Engineer: The target is a peptidoglycan binding-like domain-containing protein from Streptomyces sp. NTH33, with this sequence: MPADPDGPGTLREGGTGPDVAELQQRLLRVPDVYRDGSTGGHYDSTLKAAVARFQLWYGISGDETGVYGDDTRRALESRTTLDDG

The starting design is a 93-residue minibinder: SKEELLEYIKKKYREDFEEIERAYEELEKAEEEMDEKKVKKIMAKIYNLYEAAFDKVLANLSEEEREMAKEIKADLLEELFEIYEEFQEKLAQ

Predicted structure:
Amino acid sequence: MPADPDGPGTLREGGTGPDVAELQQRLLRVPDVYRDGSTGGHYDSTLKAAVARFQLWYGISGDETGVYGDDTRRALESRTTLDDG
Amino acid sequence: SKEELLEYIKKKYREDFEEIERAYEELEKAEEEMDEKKVKKIMAKIYNLYEAAFDKVLANLSEEEREMAKEIKADLLEELFEIYEEFQEKLAQ
């Protein structure tokens, strides 16, 4: 597998950009996982812990702990739709 | 104080918090077995038990007490997550 063991669009510690900022904005909508967290678009250790909390509380098992992969994205986007719902 | 309010909550919602304590006992056993799938399942169970208990707590408190109870809930969930982090470190050894 060439490759990139992560799928396209996977976000992890050290990453930056508007996709990371969107992740941060969505996590702020989930209770008790990312309180007072930054939306500056930097995937730091605080964001990694928040992703890990989300994964643990909501039973997400398909991605590496603390890594925002396809399973975590699907679960988060379903709970934090862009129409504020 | 938060400590006094927590003691009040534990007394008033005794059955809820006894169930949580039993789940913590299950968690400890799963950790001793190094059973990661079971640990994660029990962690999610404890999270849901805290959610259910605090839904009742928050419905029955004044505005000022409600804010303090939210802080207590956040602290308890942080403690639970710290246990998970320690377990992950043990698995990595």

How does it sit?

Analyst: The structures and binding outcomes here are all computed, and none has been measured. The binder's third and fourth helices meet a target helix carrying Ala52, Arg53, Leu56, Trp57 and Tyr58, along with Asp32 on a target loop. The interface mixes nonpolar packing with salt bridges.

Engineer: The first trial is L77Q. Binder Leu77 packs against target Asp32. Would the mutation change binding relative to the parent, our best design so far?

Analyst: Yes, it is predicted to bind more weakly, with no reliable pose. Glutamine is polar and flexible, and probably packs less well here, even beside a charged residue.

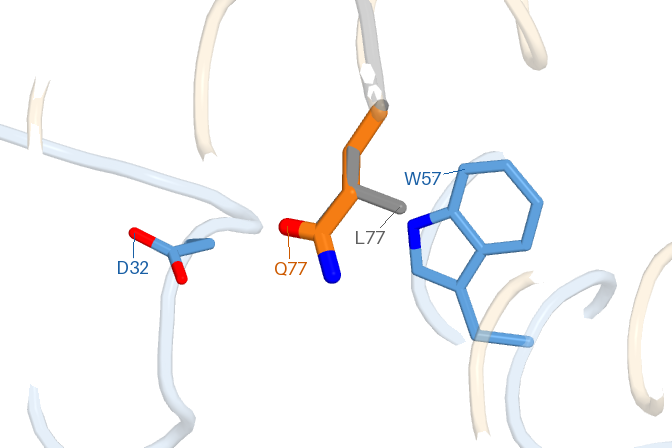
L77Q near target Asp32 and Trp57, with the old side chain gray, the new one orange and target residues blue. Dashes in these pictures mark polar contacts in a single prediction; a bond that most other predictions lack is treated as absent in the text.

Engineer: Binder Leu80 rests on target Trp57. Does L80K outperform the parent?

Analyst: No, it underperforms in the prediction. Lysine only grazes Trp57, though binder Met43 now reaches that ring. A charged side chain seems a poor substitute for leucine's nonpolar cover.

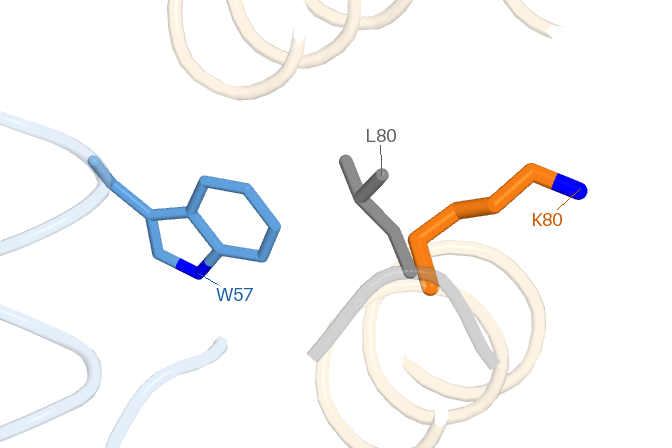
L80K beside target Trp57.

Engineer: Binder Lys40 lies against target Leu56. Is K40W expected to enhance or reduce affinity?

Analyst: It is expected to reduce it sharply. No dependable pose emerges, perhaps because the rigid indole cannot fit where a slender chain does.

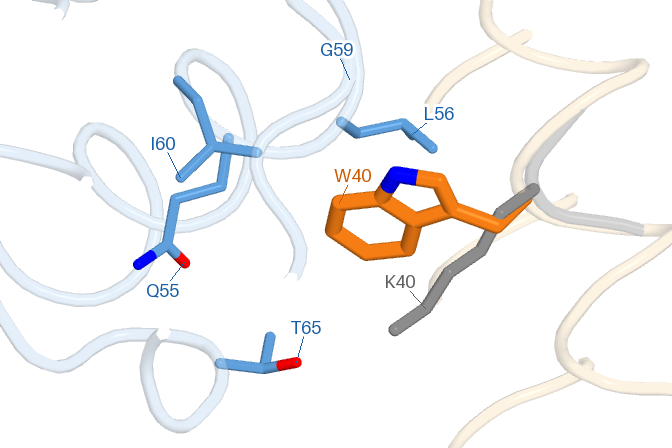
K40W with target Gln55, Leu56, Gly59, Ile60 and Thr65.

Engineer: Binder Lys70 has no steady target contact. Is K70A a help, a hindrance or neither?

Analyst: Neither, by the prediction. Alanine makes no lasting contact either, so the interface has little to lose.

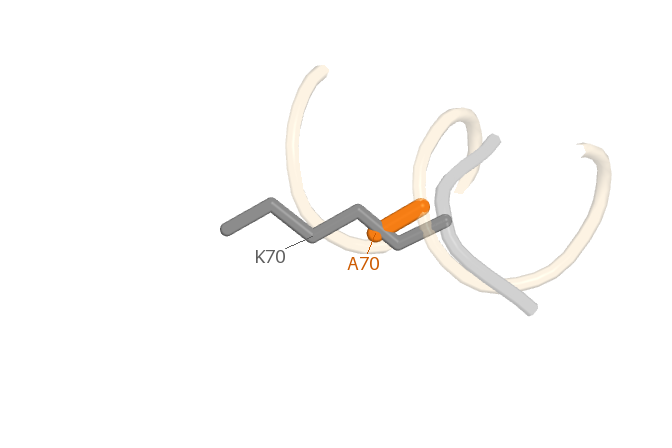
K70A, with no target residue close enough to draw.

Engineer: Binder Phe81 packs against target Ala52, Arg53, Leu56 and Trp57. Does F81W give the target a stronger partner?

Analyst: No, an equivalent one is predicted. Tryptophan meets the same residues, suggesting room for a larger ring but no reward for it.

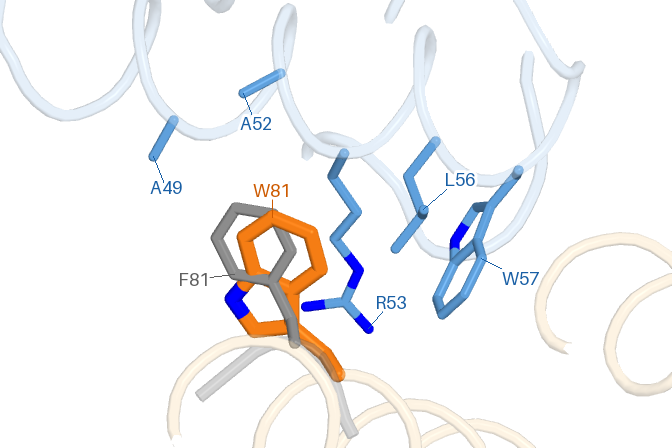
F81W among target Ala49, Ala52, Arg53, Leu56 and Trp57.

Engineer: Next is K40E+E51L+K73R+F81L. Binder Lys40 touches target Leu56, and Phe81 covers the patch around target Arg53. Binder Glu51 sits near the like-charged target Asp32, with which Lys73 forms a salt bridge. Would you anticipate weaker binding?

Analyst: No, comparable binding is predicted. Binder Glu40 still touches Leu56, Leu51 meets target Pro31, and Arg73 keeps the bridge while packing on Asp32. Binder Tyr47 gains a hydrogen bond to Pro31's backbone, but Leu81 holds only Arg53. Removing the repulsion may offset the lost packing.

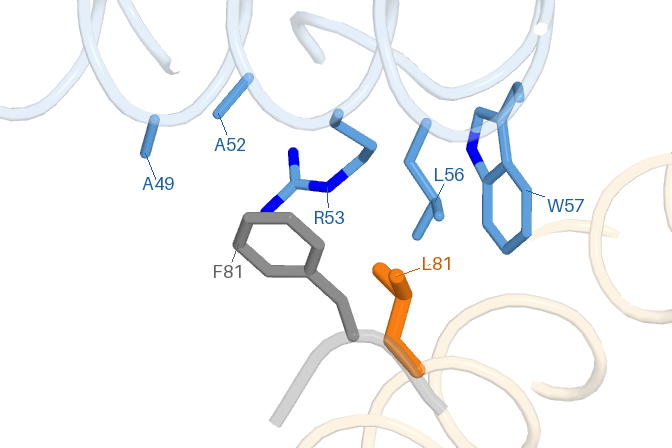
F81L with target Ala49, Ala52, Arg53, Leu56 and Trp57.

Engineer: Binder Ala44 just brushes target Leu56 and Trp57. Would A44V bind any differently?

Analyst: Yes, more weakly in the model. Valine grazes those residues and target Gly59 without packing firmly. Its branched side chain may crowd a tight gap, and it suits helices less than alanine does.

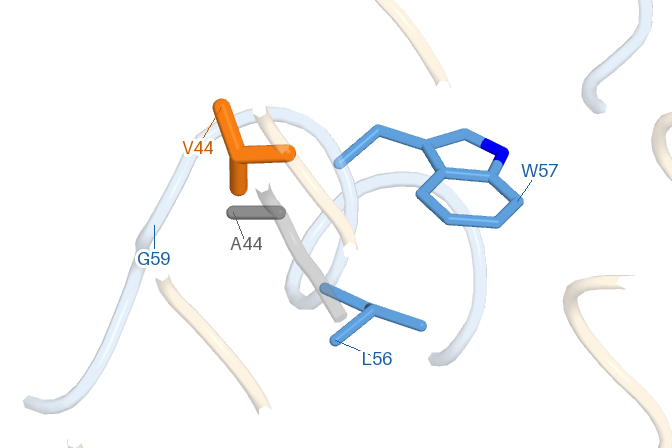
A44V near target Leu56, Trp57 and Gly59.

Engineer: Binder Glu78 forms a salt bridge with target Arg53. Does E78D outperform the parent?

Analyst: No, they are predicted to perform alike. Aspartate bridges to both Arg53 and Arg35 on the target, and binder Leu77 picks up target Trp57. Either acid appears to serve, and the added contacts bring no clear gain.

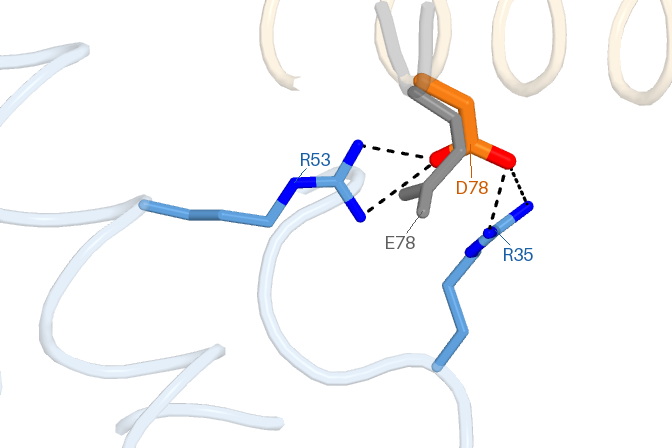
E78D with target Arg35 and Arg53.

Engineer: Consider E51K+L77I+F81D. Binder Glu51 and Leu77 sit by target Asp32, while Phe81 spans target Ala52, Arg53, Leu56 and Trp57. Enhancing or reducing?

Analyst: Expected to be reducing. Binder Lys51 finds no steady partner, and Ile77 stays on Asp32. Asp81 packs and forms a salt bridge with Arg53 but gives up the other contacts. That bridge may not repay the lost nonpolar cover, though the mutations cannot be judged separately.

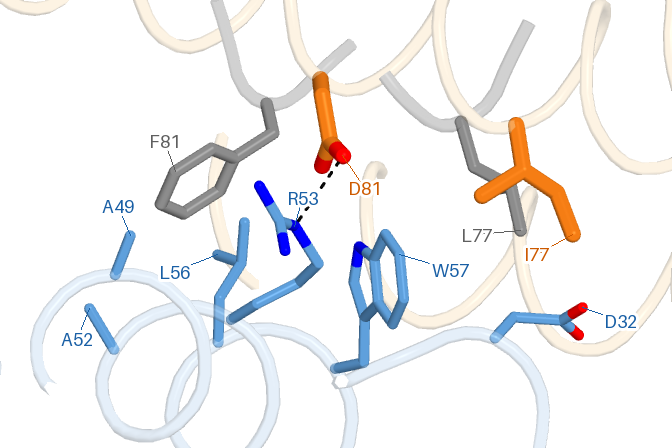
F81D and L77I near target Asp32, Arg53, Leu56 and Trp57.

Engineer: What is your verdict on E51Q+L77R+L80F+F81T? Binder Glu51 and Leu77 adjoin target Asp32, Leu80 touches target Trp57, and Phe81 covers Trp57 and its helical neighbors.

Analyst: A major hindrance, the prediction says, with no trustworthy pose. Reshaping so much of helix 4's packing face probably spoils the fit, but no single mutation can be blamed.

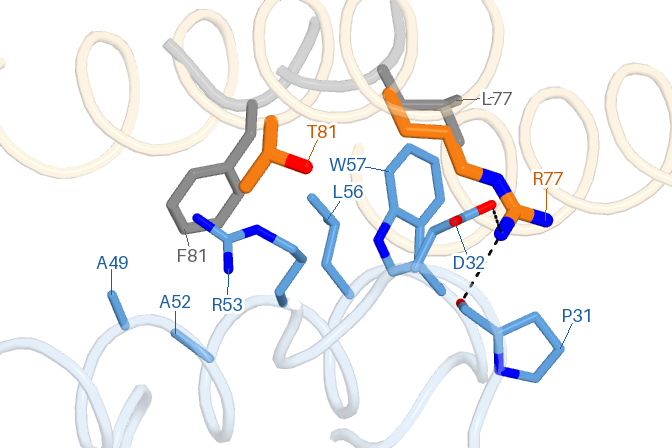
F81T and L77R near target Asp32, Arg53, Leu56 and Trp57.

Engineer: Binder Tyr47 packs on target Trp57 and hydrogen bonds to target Tyr58. Does Y47R make a stronger partner?

Analyst: No, a weaker one is predicted. Arginine keeps both interactions and also packs against Tyr58, so the contacts do not explain the drop. Tyrosine's rigid ring may simply fit better.

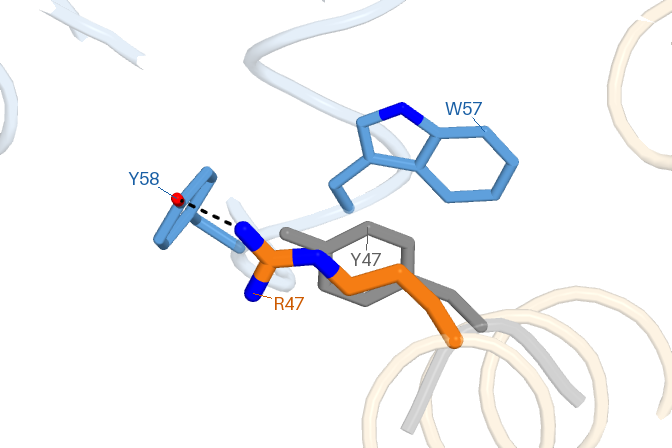
Y47R with target Trp57 and Tyr58.

Engineer: Binder Tyr84 leans on target Leu56. Would you expect Y84F to bind less well?

Analyst: No, better binding is predicted, and this becomes the parent. Phenylalanine keeps Leu56 and adds packing against target Thr65. Without the hydroxyl, the ring may settle in with no polar group to bury.

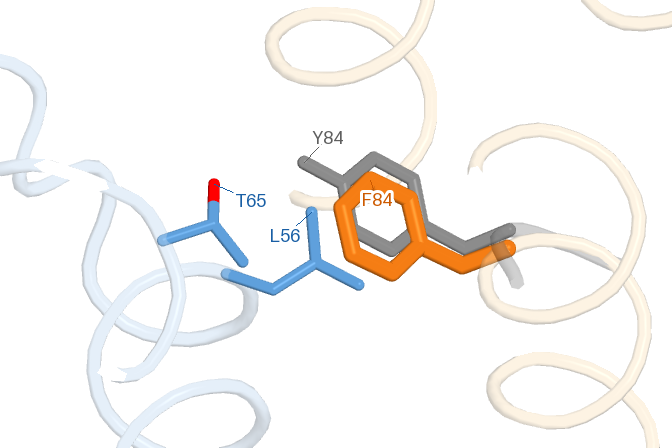
Y84F with target Leu56 and Thr65.

Engineer: Now A44L+L80V+F84Y. Binder Ala44 skims target Leu56 and Trp57, Leu80 packs on Trp57, and Phe84 meets Leu56 and target Thr65. Any difference in binding?

Analyst: Yes, it is predicted to be far weaker, and its placement is uncertain. It undoes the last gain, enlarges position 44 and shortens position 80, any of which could contribute.

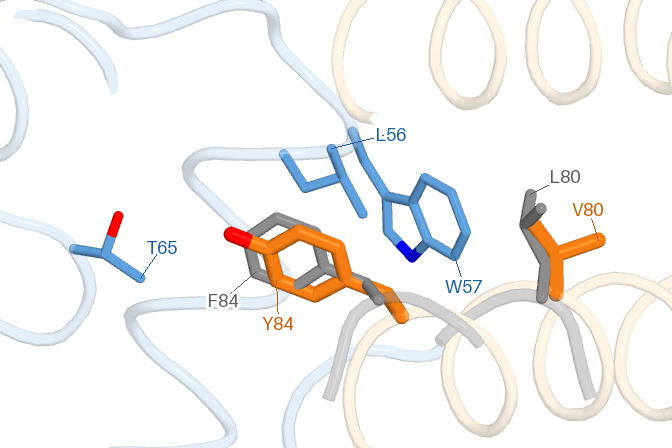
F84Y and L80V near target Leu56, Trp57 and Thr65.

Engineer: Does A44F+L80F+F81L outperform the parent? Binder Ala44 and Leu80 border target Trp57, and Phe81 here touches target Ala49, Ala52, Arg53, Leu56 and Trp57.

Analyst: No, it is predicted to underperform badly, without a convincing pose. The new rings may crowd Trp57. Leu81 appeared earlier in a neutral combination, which makes the other mutations likelier suspects.

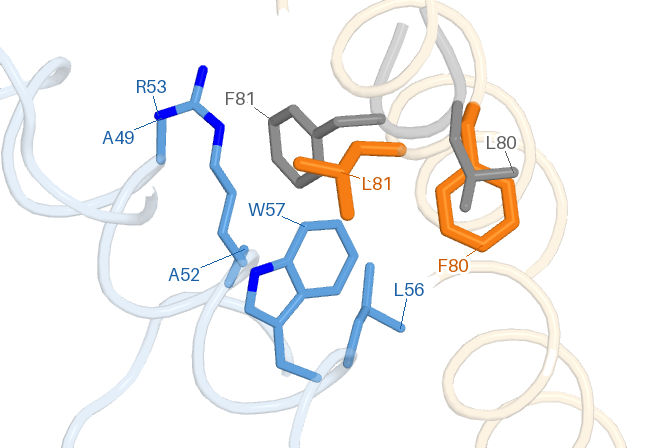
F81L and L80F near target Arg53, Leu56 and Trp57.

Engineer: Is A44I enhancing or reducing, given binder Ala44's light touch on target Leu56 and Trp57?

Analyst: Expected to be strongly reducing, with no settled pose. Valine and isoleucine each hurt on their own, so this gap seems to need a small residue.

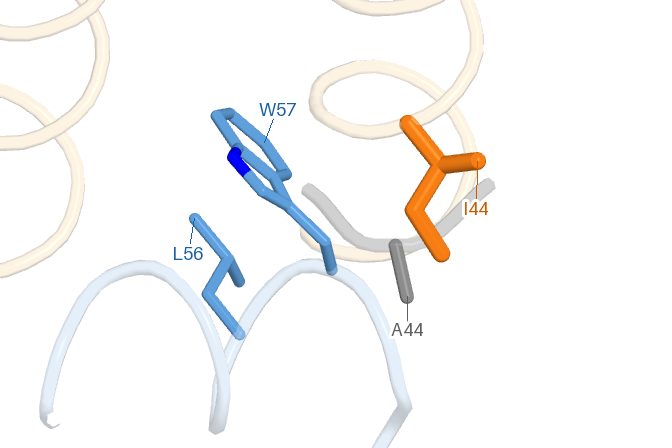
A44I beside target Leu56 and Trp57.

Engineer: What about K11R+M43A+E51R: help, hindrance or neither? Binder Lys11 has no steady target contact, Met43 packs on target Leu56, and Glu51 lies near target Asp32.

Analyst: A predicted help, and all three mutations carry forward. Binder Arg11 stays off the target, Ala43 still touches Leu56, and Arg51 hydrogen bonds to target Tyr58. Binder Tyr47 now packs against Asp32 and hydrogen bonds to it. Relieving the repulsion may contribute, but earlier combinations replaced Glu51 without a gain, so the credit belongs to the set.

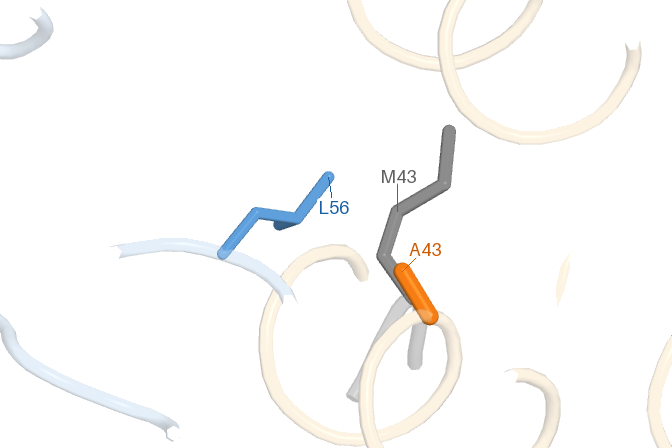
M43A beside target Leu56.

Engineer: Binder Glu19, on helix 2, makes no lasting target contact. Does E19K give a stronger partner?

Analyst: No, an equivalent one in the model. Lysine also stays clear of the target, which probably explains why reversing the charge matters little.

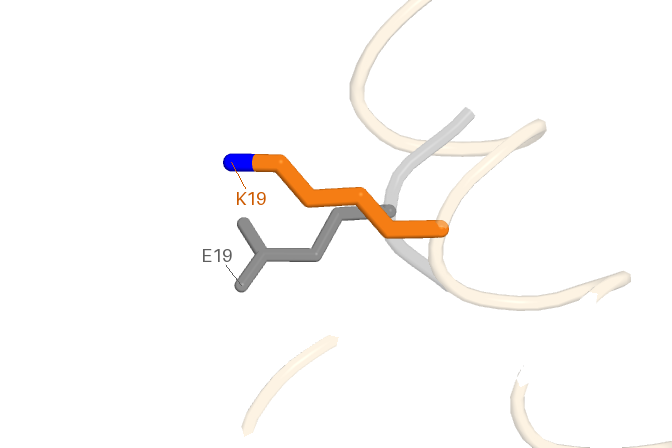
E19K, with no target residue within drawing range.

Engineer: Take E3K+A53V+E67A+E85L. Binder Glu3 on helix 1, Ala53 on helix 3, and Glu67 and Glu85 on helix 4 all lack steady target contacts. Would you anticipate weaker binding?

Analyst: No, better binding is predicted, making this the parent. None of the new residues holds a target contact, so direct interactions do not explain it. A less negative overall charge or firmer helix packing is possible.

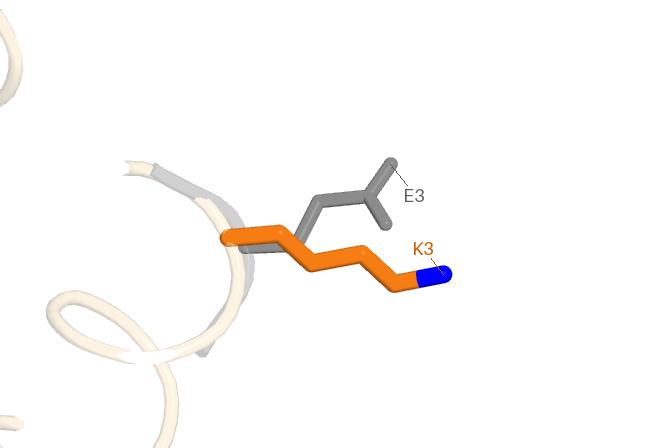
E3K, with no target residue near enough to show.

Engineer: Then K38A+Y47H+F84Y. Binder Lys38 has no steady target contact. Tyr47 hydrogen bonds to target Asp32 and packs on it and Trp57, while Phe84 touches target Leu56. Would binding change?

Analyst: Yes, it is predicted to weaken greatly. Binder Ala38 remains out of contact and Tyr84 keeps Leu56, but His47 retains only Trp57. Binder Gln88 also loses its hydrogen bond and packing with target Thr65. Histidine may be too short to reach Asp32, and the restored hydroxyl may disturb the Thr65 side.

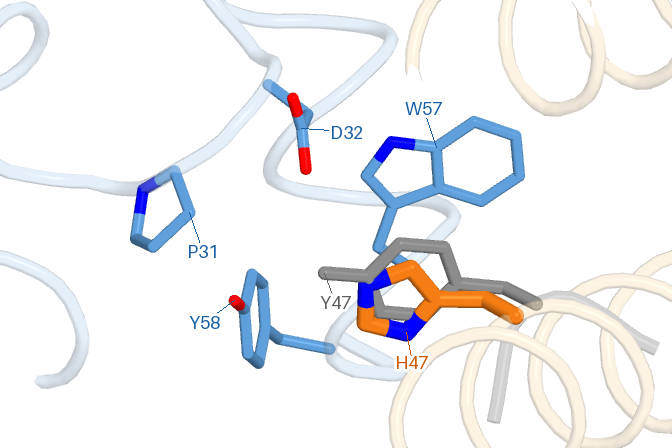
Y47H with target Pro31, Asp32, Trp57 and Tyr58.

Engineer: Which design comes out best overall?

Analyst: The one carrying E3K+K11R+M43A+E51R+A53V+E67A+Y84F+E85L. It is predicted to bind far better than the start, with a confidently modelled interface. Its sequence is: SKKELLEYIKRKYREDFEEIERAYEELEKAEEEMDEKKVKKIAAKIYNLYRAVFDKVLANLSEEERAMAKEIKADLLEELFEIFLEFQEKLAQ

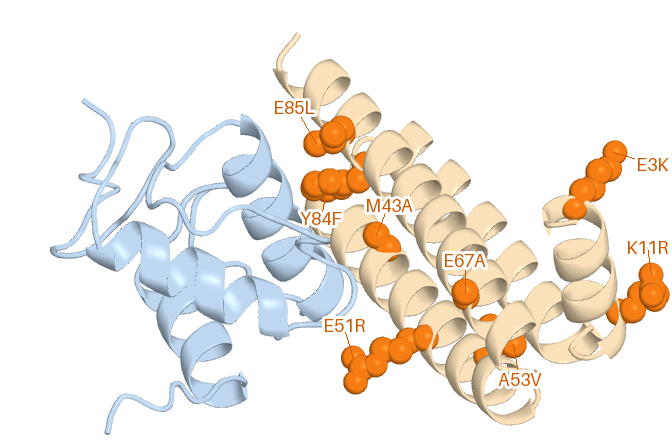
The final complex, with the target pale blue, the binder pale orange and side chains that differ from the start as orange spheres.

Engineer: What does this target want from a binder?

Analyst: The predictions favor close nonpolar packing over target Leu56 and Trp57. On the binder, that means leucine at 80, a large aromatic at 81, and phenylalanine rather than tyrosine at 84. Position 44 is best left as alanine, position 40 suits a slender chain, and alanine suffices at 43 in the best design.

Around that patch, they favor binder Tyr47 spanning target Trp57 and Asp32, with Leu77 packed on Asp32 and a positive residue at 73 bridging to it. The best design also pairs binder Arg51 with target Tyr58, and binder Gln88 with target Thr65. Either acid at binder position 78 seems to suit target Arg53.

The changes to avoid, by these predictions, are added bulk at 44, tryptophan at 40, arginine at 47, and polar or charged replacements for the leucines at 77 and 80. An extra contact is not enough if the side chain fits its surroundings poorly.